# Nanobody variants against a HigB family toxin

The target is a type II toxin-antitoxin system HigB family toxin from Duganella.

Target sequence: MRLVSLKVLKDFCSRRPDASGSVRQWAQRIDSITPGNFSELRSFFGSVDHISPFTVFNLGGNKFRLIATVHYASGAVFIRWMLTHAEYDKWTRRYLQGKIKK

Starting nanobody, numbered sequentially along the chain: QVQLQESGGGLVMTGGSLRLSCAVSGRTFNIGAAAWFRQAPGKEREFVSGMDLSGGTTYSADSVKDRFTISRDKTKNTVYLQMNSLKPEDTAVYYCAAGLYWLDDYYDSEDLYLYWGQGTQVTVSS

The two are predicted to dock like this:
């Protein structure tokens, strides 16, 4: 799939170089697949959640969360956030409060 | 689905020159960085030279910076390593690598690069 907003990953890995290997492994897999829907996407990853309108990927054995909007028809992944586990806990509270711009 | 194929390696005398080529094929729309690494027998693989494909910025390891130049041809989708004033210590297998983006303080780390070629042998004789 085509990756959009790679700057999000670049900026995160600049402050957290320990994420670079996990981002590489995720990117290799996402680059090699063309899933038609979430169910098919989920079959390629050990852990992935749908939190409408977002798809949440687990990276680095649960250390990191990549939050994206996946456009199956165009084959594109729009990267919205790259977060540590602690940052993701804050994000989910904000999501449930309706404070996350969709 | 990105493939890298190196060519241009071989045997050369000390002081000679070689130009390595790396043909990049497949779905390249996520690629924003390229680099050359090398591995001598019994040694760890090491960074040689790299390029930010978005801005054209280049960087070479101190041991080669005055002698080796990375470049690219966008129309041929090919990355080059021009190697001049070759020394016996330059003898190694040379690998082309491609990644998503360039990191100014991390470009020499192998884990930045998603795709790797099979390598091409360079042998510098005295």
């Amino acid at each position: 799939m085509r990756l959009v907003s790679l700057k999000v990953l670049k900026d995160f890995c600049s402050r957290r170089p320990d994420a670079s290997g996990s981002v590489r492994q995720w990117a290799q897999r996402i680059d090699s697949i063309t899933p038609g829907n979430f169910s098919e996407l989920r079959s390629f990853f050990g852990s992935v959640d749908h939190i409408s309108p977002f798809t949440v990927f687990n990276l680095g054995g649960n250390k990191f969360r990549l939050i994206a909007t996946v456009h199956y028809a165009s084959g594109a992944v729009f990267i919205r956030w790259m977060l540590t586990h602690a940052e993701y806990d804050k994000w989910t509270r904000r999501y449930l409060q309706g404070k996350i711009k969709k | 689905q990105v493939q890298l194929q190196e060519s241009g390696g071989g045997l050369v005398m000390t002081g000679g020159s070689l130009r390595l080529s790396c043909a990049v094929s497949g779905r390249t729309f996520n690629i924003g960085a390229a680099a050359w690494f090398r591995q001598a027998p019994g040694k760890e693989r090491e960074f040689v030279s790299g390029m930010d494909l978005s801005g054209g910025t280049t960087y070479s390891a101190d041991s080669v910076k005055d002698r080796f130049t990375i470049s690219r041809d966008k129309t041929k989708n090919t990355v080059y390593l021009q190697m001049n004033s070759l020394k016996p210590e330059d003898t190694a297998v040379y690998y082309c690598a491609a990644g998503l983006y360039w990191l100014d303080d991390y470009y020499d780390s192998e884990d930045l690069y998603l795709y790797w070629g099979q390598g091409t042998q360079v042998t510098v004789s005295s």

All structures and binding effects described here are inferred by computation, and none has been observed experimentally.

## CDR3 along the target's helices

The first variant is L114T. In the parent, this CDR3 leucine lies against target R24, A27 and Q28, and its backbone hydrogen-bonds to Q28. Predicted affinity stays about level, and the parent is kept. T114 hydrogen-bonds to Q28 but gives up the leucine's packing. Elsewhere, binder D52 gains a salt bridge to target K10, N30 reaches target R2 and L100 reaches target Q28, while CDR3 loses some packing against target L6, L9 and K10. The gains and losses may simply cancel.

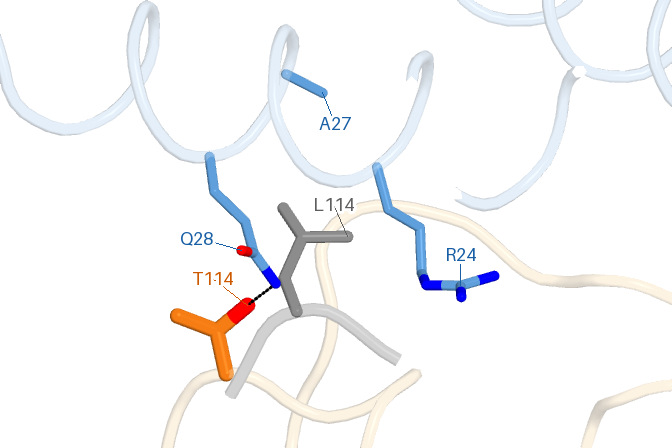
L114T beside target R24, A27 and Q28, with the old side chain in gray, the new one in orange and target residues in blue. Only one of the repeated predictions is pictured each time, with dashes for its possible hydrogen bonds; some don't hold up in repeat predictions, and the text doesn't count them.

L100F enlarges a CDR3 leucine that rests on target L6 and A27. The variant comes out behind in the prediction, and no reliable binding arrangement emerges. These nonpolar target residues suit a leucine, and a rigid aromatic ring may be too bulky for the same space.

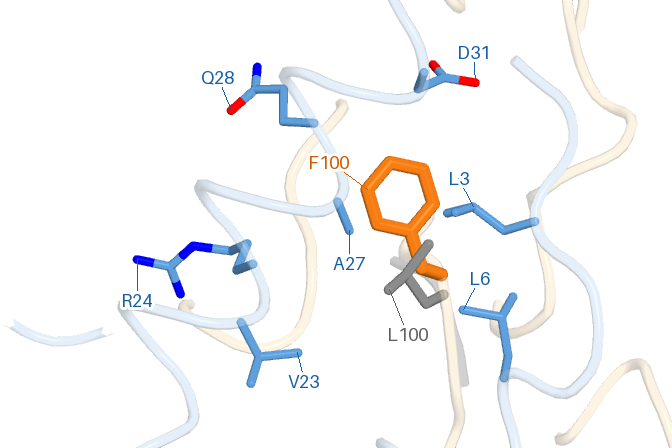
L100F among target L3, L6, V23, R24, A27, Q28 and D31.

Y106F removes the hydroxyl from a CDR3 tyrosine that covers target P17 and S20. The modelled interaction gets weaker, and the binder's placement becomes uncertain. Phenylalanine keeps the ring and the tyrosine has no identified hydrogen bond to the target, so the contacts do not explain the decline.

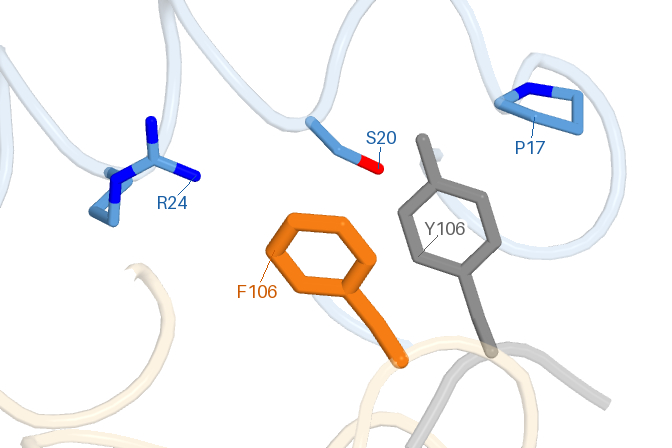
Y106F with target P17, S20 and R24.

## The target's N-terminus and the region from R24 to D31

In CDR1, F29V shortens a side chain that leans on R2 in the target's N-terminal strand. The calculation disfavors it and yields no dependable complex. An aromatic ring offers a broad surface to arginine's long side chain, which valine probably cannot match.

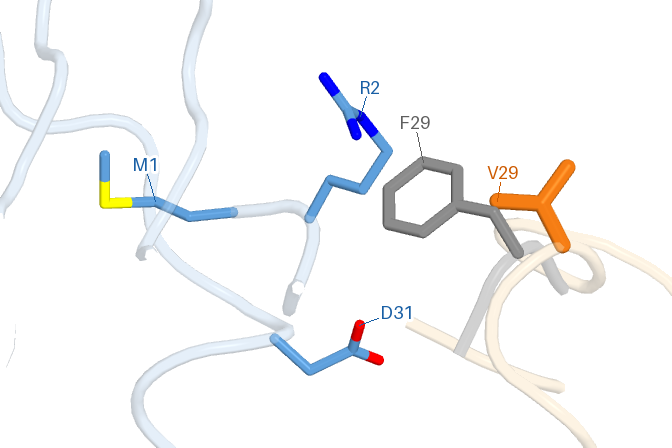
F29V laid onto the parent's pose, with target M1, R2 and D31.

Y115K replaces the CDR3 tyrosine that hydrogen-bonds to target D31. This variant underperforms in silico and has no well-defined docking position. Lysine could in principle pair with aspartate, but complementary charge is evidently not enough here. A hydroxyl held in place by a rigid ring may meet D31 better than a flexible amine does.

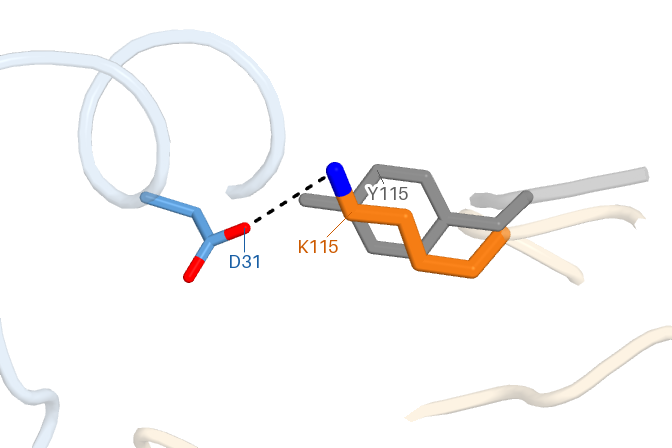
Y115K with target D31.

Y113S trims a CDR3 tyrosine that only grazes target R24. Predicted affinity rises, and this variant becomes the parent. S113 makes just glancing contact with target R24 and Q28, so no new interaction accounts for the gain. Removing a large, little-used ring might let the loop settle more easily.

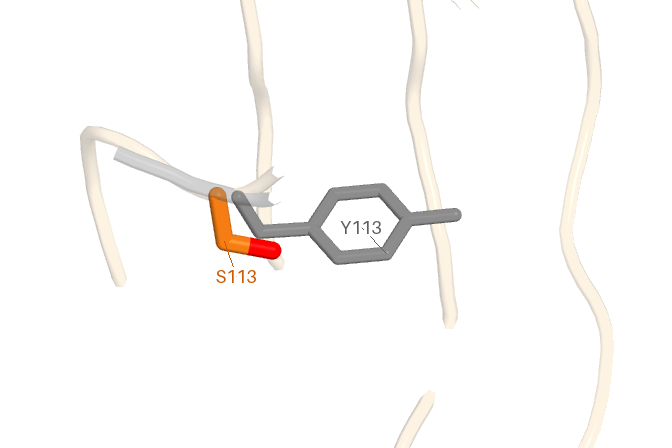
Y113S, with no target residue near enough to be drawn.

Y115F is made on the Y113S parent, where Y115 both hydrogen-bonds to target D31 and rests against it. The variant comes out far behind in the prediction, without a trustworthy bound arrangement. Only the hydroxyl has been removed, which suggests that its bond to the carboxylate matters more than the ring's contact.

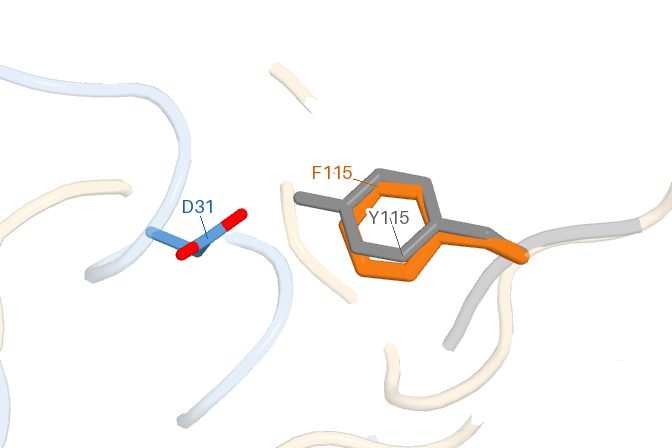
Y115F laid onto the parent's pose, with target D31.

N30R changes a CDR1 asparagine that hydrogen-bonds to target D31 and to the backbone of target M1 and L3, while also nestling against L3. The modelled interaction gets much weaker, and the complex cannot be placed with confidence. Asparagine's short amide can both donate and accept hydrogen bonds, a good match for exposed backbone. Arginine's side chain only donates and is probably too long, whatever its attraction to D31.

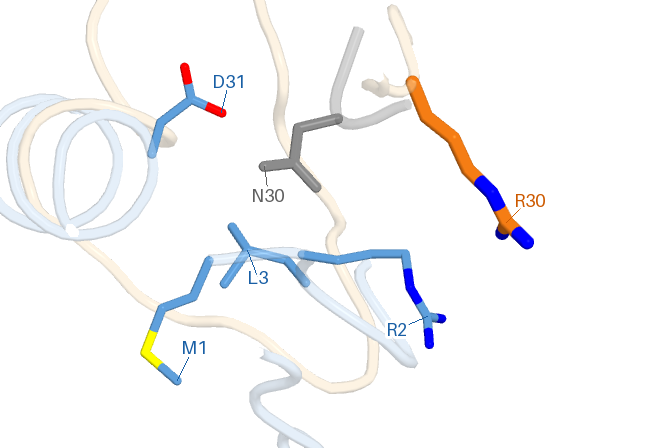
N30R laid onto the parent's pose, with target M1, R2, L3 and D31.

L114W puts tryptophan in place of the leucine spanning target R24, A27 and Q28. It is strongly disfavored by the calculation, which finds no convincing binding mode. The large ring may push this stretch of CDR3 away from the helix and disturb the backbone hydrogen bond to Q28.

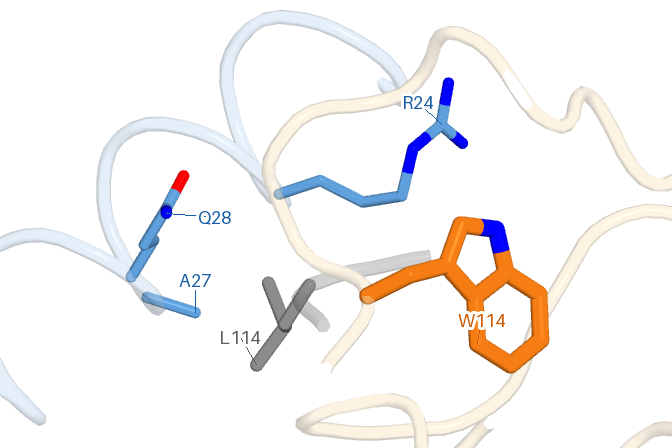
L114W with target R24, A27 and Q28.

F29K exchanges the CDR1 ring beside target R2 for lysine. Predicted affinity falls sharply, and the binder's position is left unresolved. The substitution removes a flat packing surface and brings a positive charge close to an arginine. Taken with F29V, it suggests that the ring itself is useful.

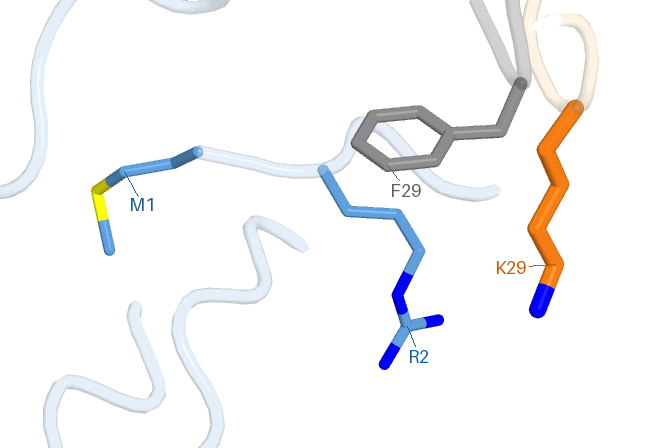
F29K with target M1 and R2.

## CDR3 near P17 and Q28

Y106L alters the tyrosine that, in the present parent, rests on target P17. The variant comes out behind in the prediction. L106 has no lasting contact with the target, and packing also disappears between binder Y101 and target L9, binder L103 and target C13, and binder D111 and target G21. The spread of these losses suggests that Y106 helps hold the loop in shape.

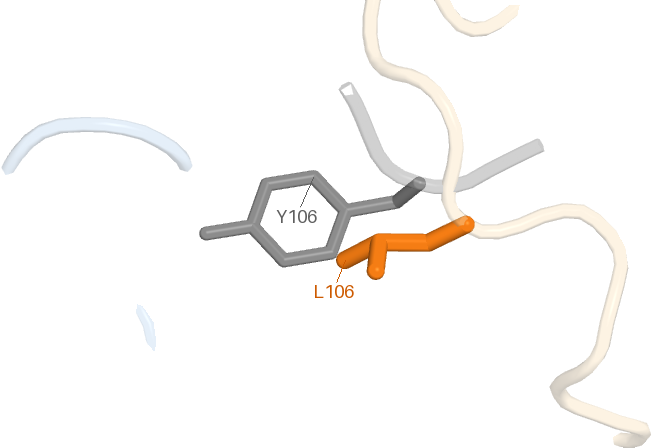
Y106L, with the parent laid onto the new pose and no target residue near enough to be drawn.

Y106S reduces the same tyrosine over target P17 to a small polar residue. It underperforms badly in silico and gives no credible docked structure. Neither the ring alone, an aliphatic side chain nor a short hydroxyl replaces tyrosine here. The loop may need both ring and hydroxyl, although the target contacts do not show why.

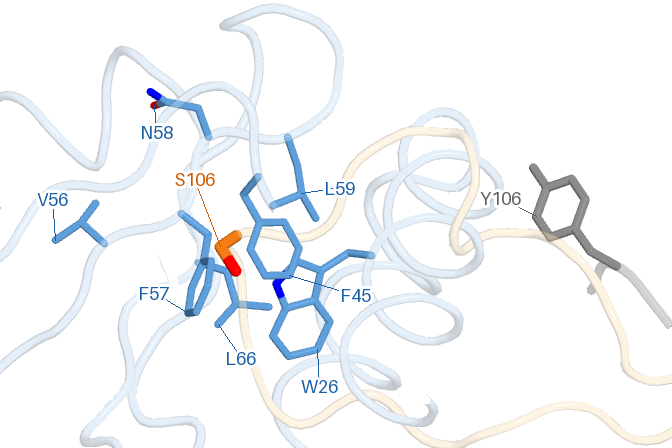
Y106S laid onto the parent's pose, with target W26, F45, V56, F57, N58, L59 and L66.

L114D places a carboxylate where leucine meets target R24, A27 and Q28. The modelled interaction weakens greatly, with no reliable placement of the binder. Although R24 is positively charged, the leucine probably uses A27 and the hydrocarbon portions of R24 and Q28. Threonine was tolerated, so the likelier problem is the cost of shielding a full charge from water.

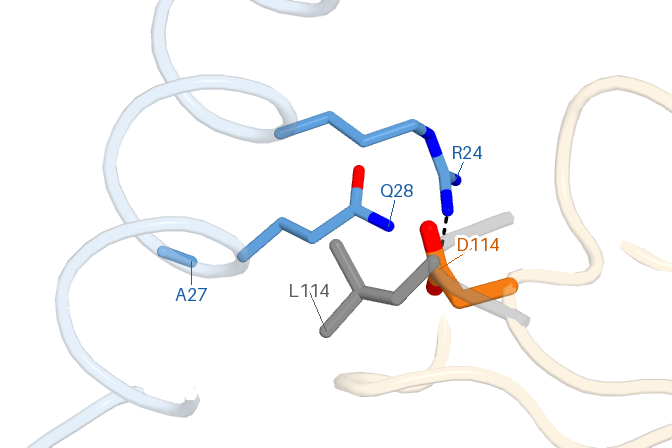
L114D with target R24, A27 and Q28.

## CDR3 across the span from L9 to D31

Y101F takes the hydroxyl off a CDR3 tyrosine lying against target L9 and K10. The calculation favors this variant, and it becomes the parent, carrying Y113S with it. F101 keeps those contacts and also reaches target C13, while binder L112 now meets target S20. Leucine, cysteine and the stem of lysine form a largely nonpolar patch, which plausibly suits a ring with no hydroxyl to satisfy.

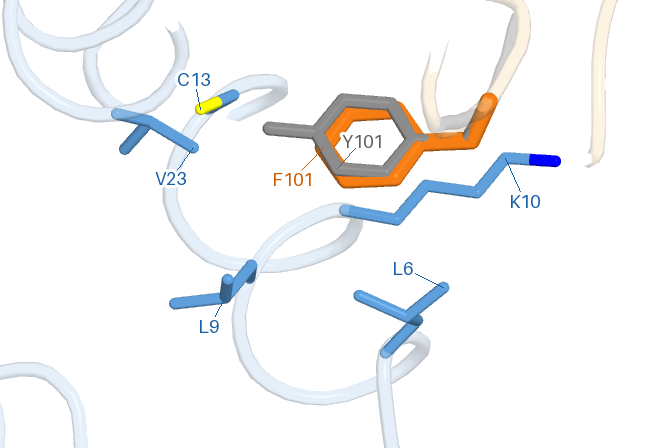
Y101F with target L6, L9, K10, C13 and V23.

Y115F is tried again, now alongside Y113S and Y101F, where the tyrosine still touches and hydrogen-bonds to target D31. Predicted affinity drops steeply. This time a bound structure is available, and F115 only brushes D31. Binder R27 gains a hydrogen bond to the D31 backbone, and binder D52 and S54 form a salt bridge and a hydrogen bond, respectively, with target K10. Meanwhile, binder D111 and L112 lose target S20, and L114 loses target R24. The new polar contacts apparently cannot make up for the missing hydroxyl and the looser CDR3 packing.

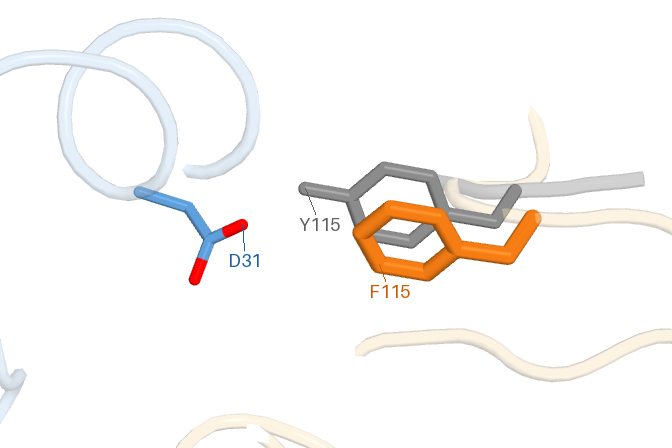
Y115F with target D31.

L114I swaps the leucine against target R24, A27 and Q28 for its isomer. The variant comes out well behind in the prediction, and its docking is uncertain. Size and hydrophobicity are preserved, which points to shape. However, threonine also branches next to the backbone and was tolerated in the starting design, so branching alone does not explain the result.

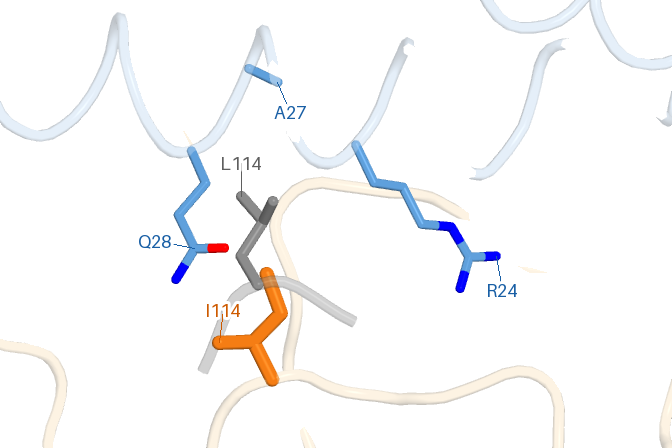
L114I with target R24, A27 and Q28.

D108N neutralizes a CDR3 aspartate that has no persistent contact with the target. It outperforms the parent in silico and is carried forward. N108 hydrogen-bonds to the backbone of target P17. Proline's backbone offers a carbonyl but no NH, so the likely explanation is that asparagine's amide can donate a hydrogen bond where aspartate's carboxylate cannot.

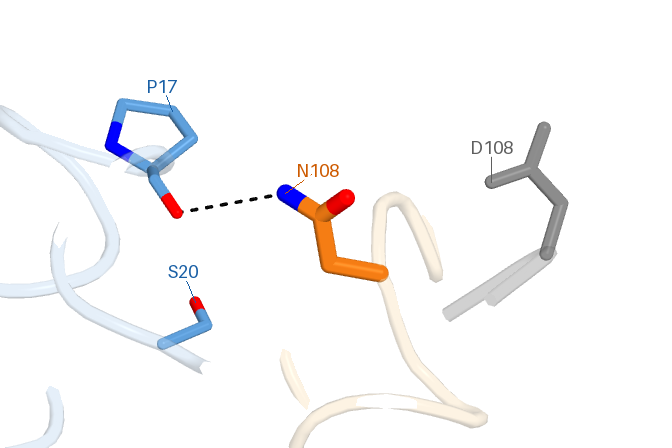
D108N near target P17 and S20, with the parent laid onto the new pose.

## The interface as a whole

The best design combines Y113S, Y101F and D108N. It comes out far ahead of the starting nanobody in the prediction, and its modelled interface is moderately confident.

Final sequence: QVQLQESGGGLVMTGGSLRLSCAVSGRTFNIGAAAWFRQAPGKEREFVSGMDLSGGTTYSADSVKDRFTISRDKTKNTVYLQMNSLKPEDTAVYYCAAGLFWLDDYYNSEDLSLYWGQGTQVTVSS

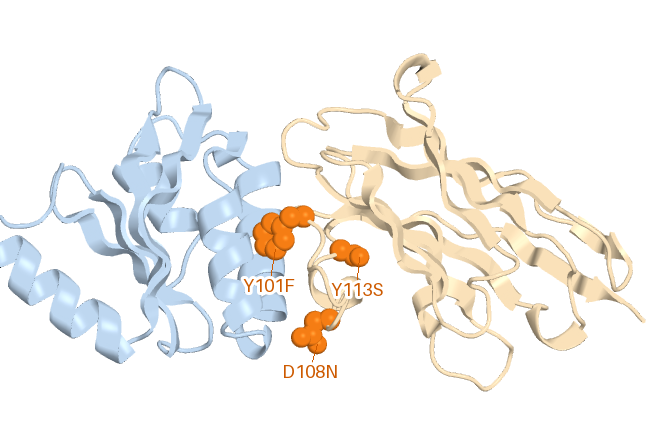
The final complex, with the target in pale blue, the binder in pale orange and the side chains that differ from the start as orange spheres.

At the target's N-terminus, the predictions favor an aromatic ring at binder position 29, against M1 and R2, and a short amide at position 30, bonded to D31 and the backbone of M1 and L3. Target D31 also calls for the hydroxyl of binder Y115, which neither phenylalanine nor lysine replaces.

Along the helices, they favor nonpolar side chains that fit closely: binder L100 against target L6 and A27, F101 against L9, K10 and C13, and L114 against R24, A27 and Q28. Threonine is the only tested alternative that holds level at 114. Binder W102 and D111 add backbone hydrogen bonds to target K10 and R24, and L103 and L112 cover target C13 and S20, though none of these positions was varied.

At the edges, the calculations prefer a neutral hydrogen-bond donor at binder position 108, for the target's P17 backbone, and a small serine at 113. Tyrosine remains preferred at 106, even though it is not among the final design's target contacts.

The predictions argue against extra bulk at binder positions 30, 100 and 114, and against introducing a charge at 29, 30, 114 or 115, even beside an opposite charge on the target. Conservative substitutions also need care: removing a tyrosine hydroxyl is favored at the nonpolar patch under 101, but disfavored at 106 and strongly so at 115.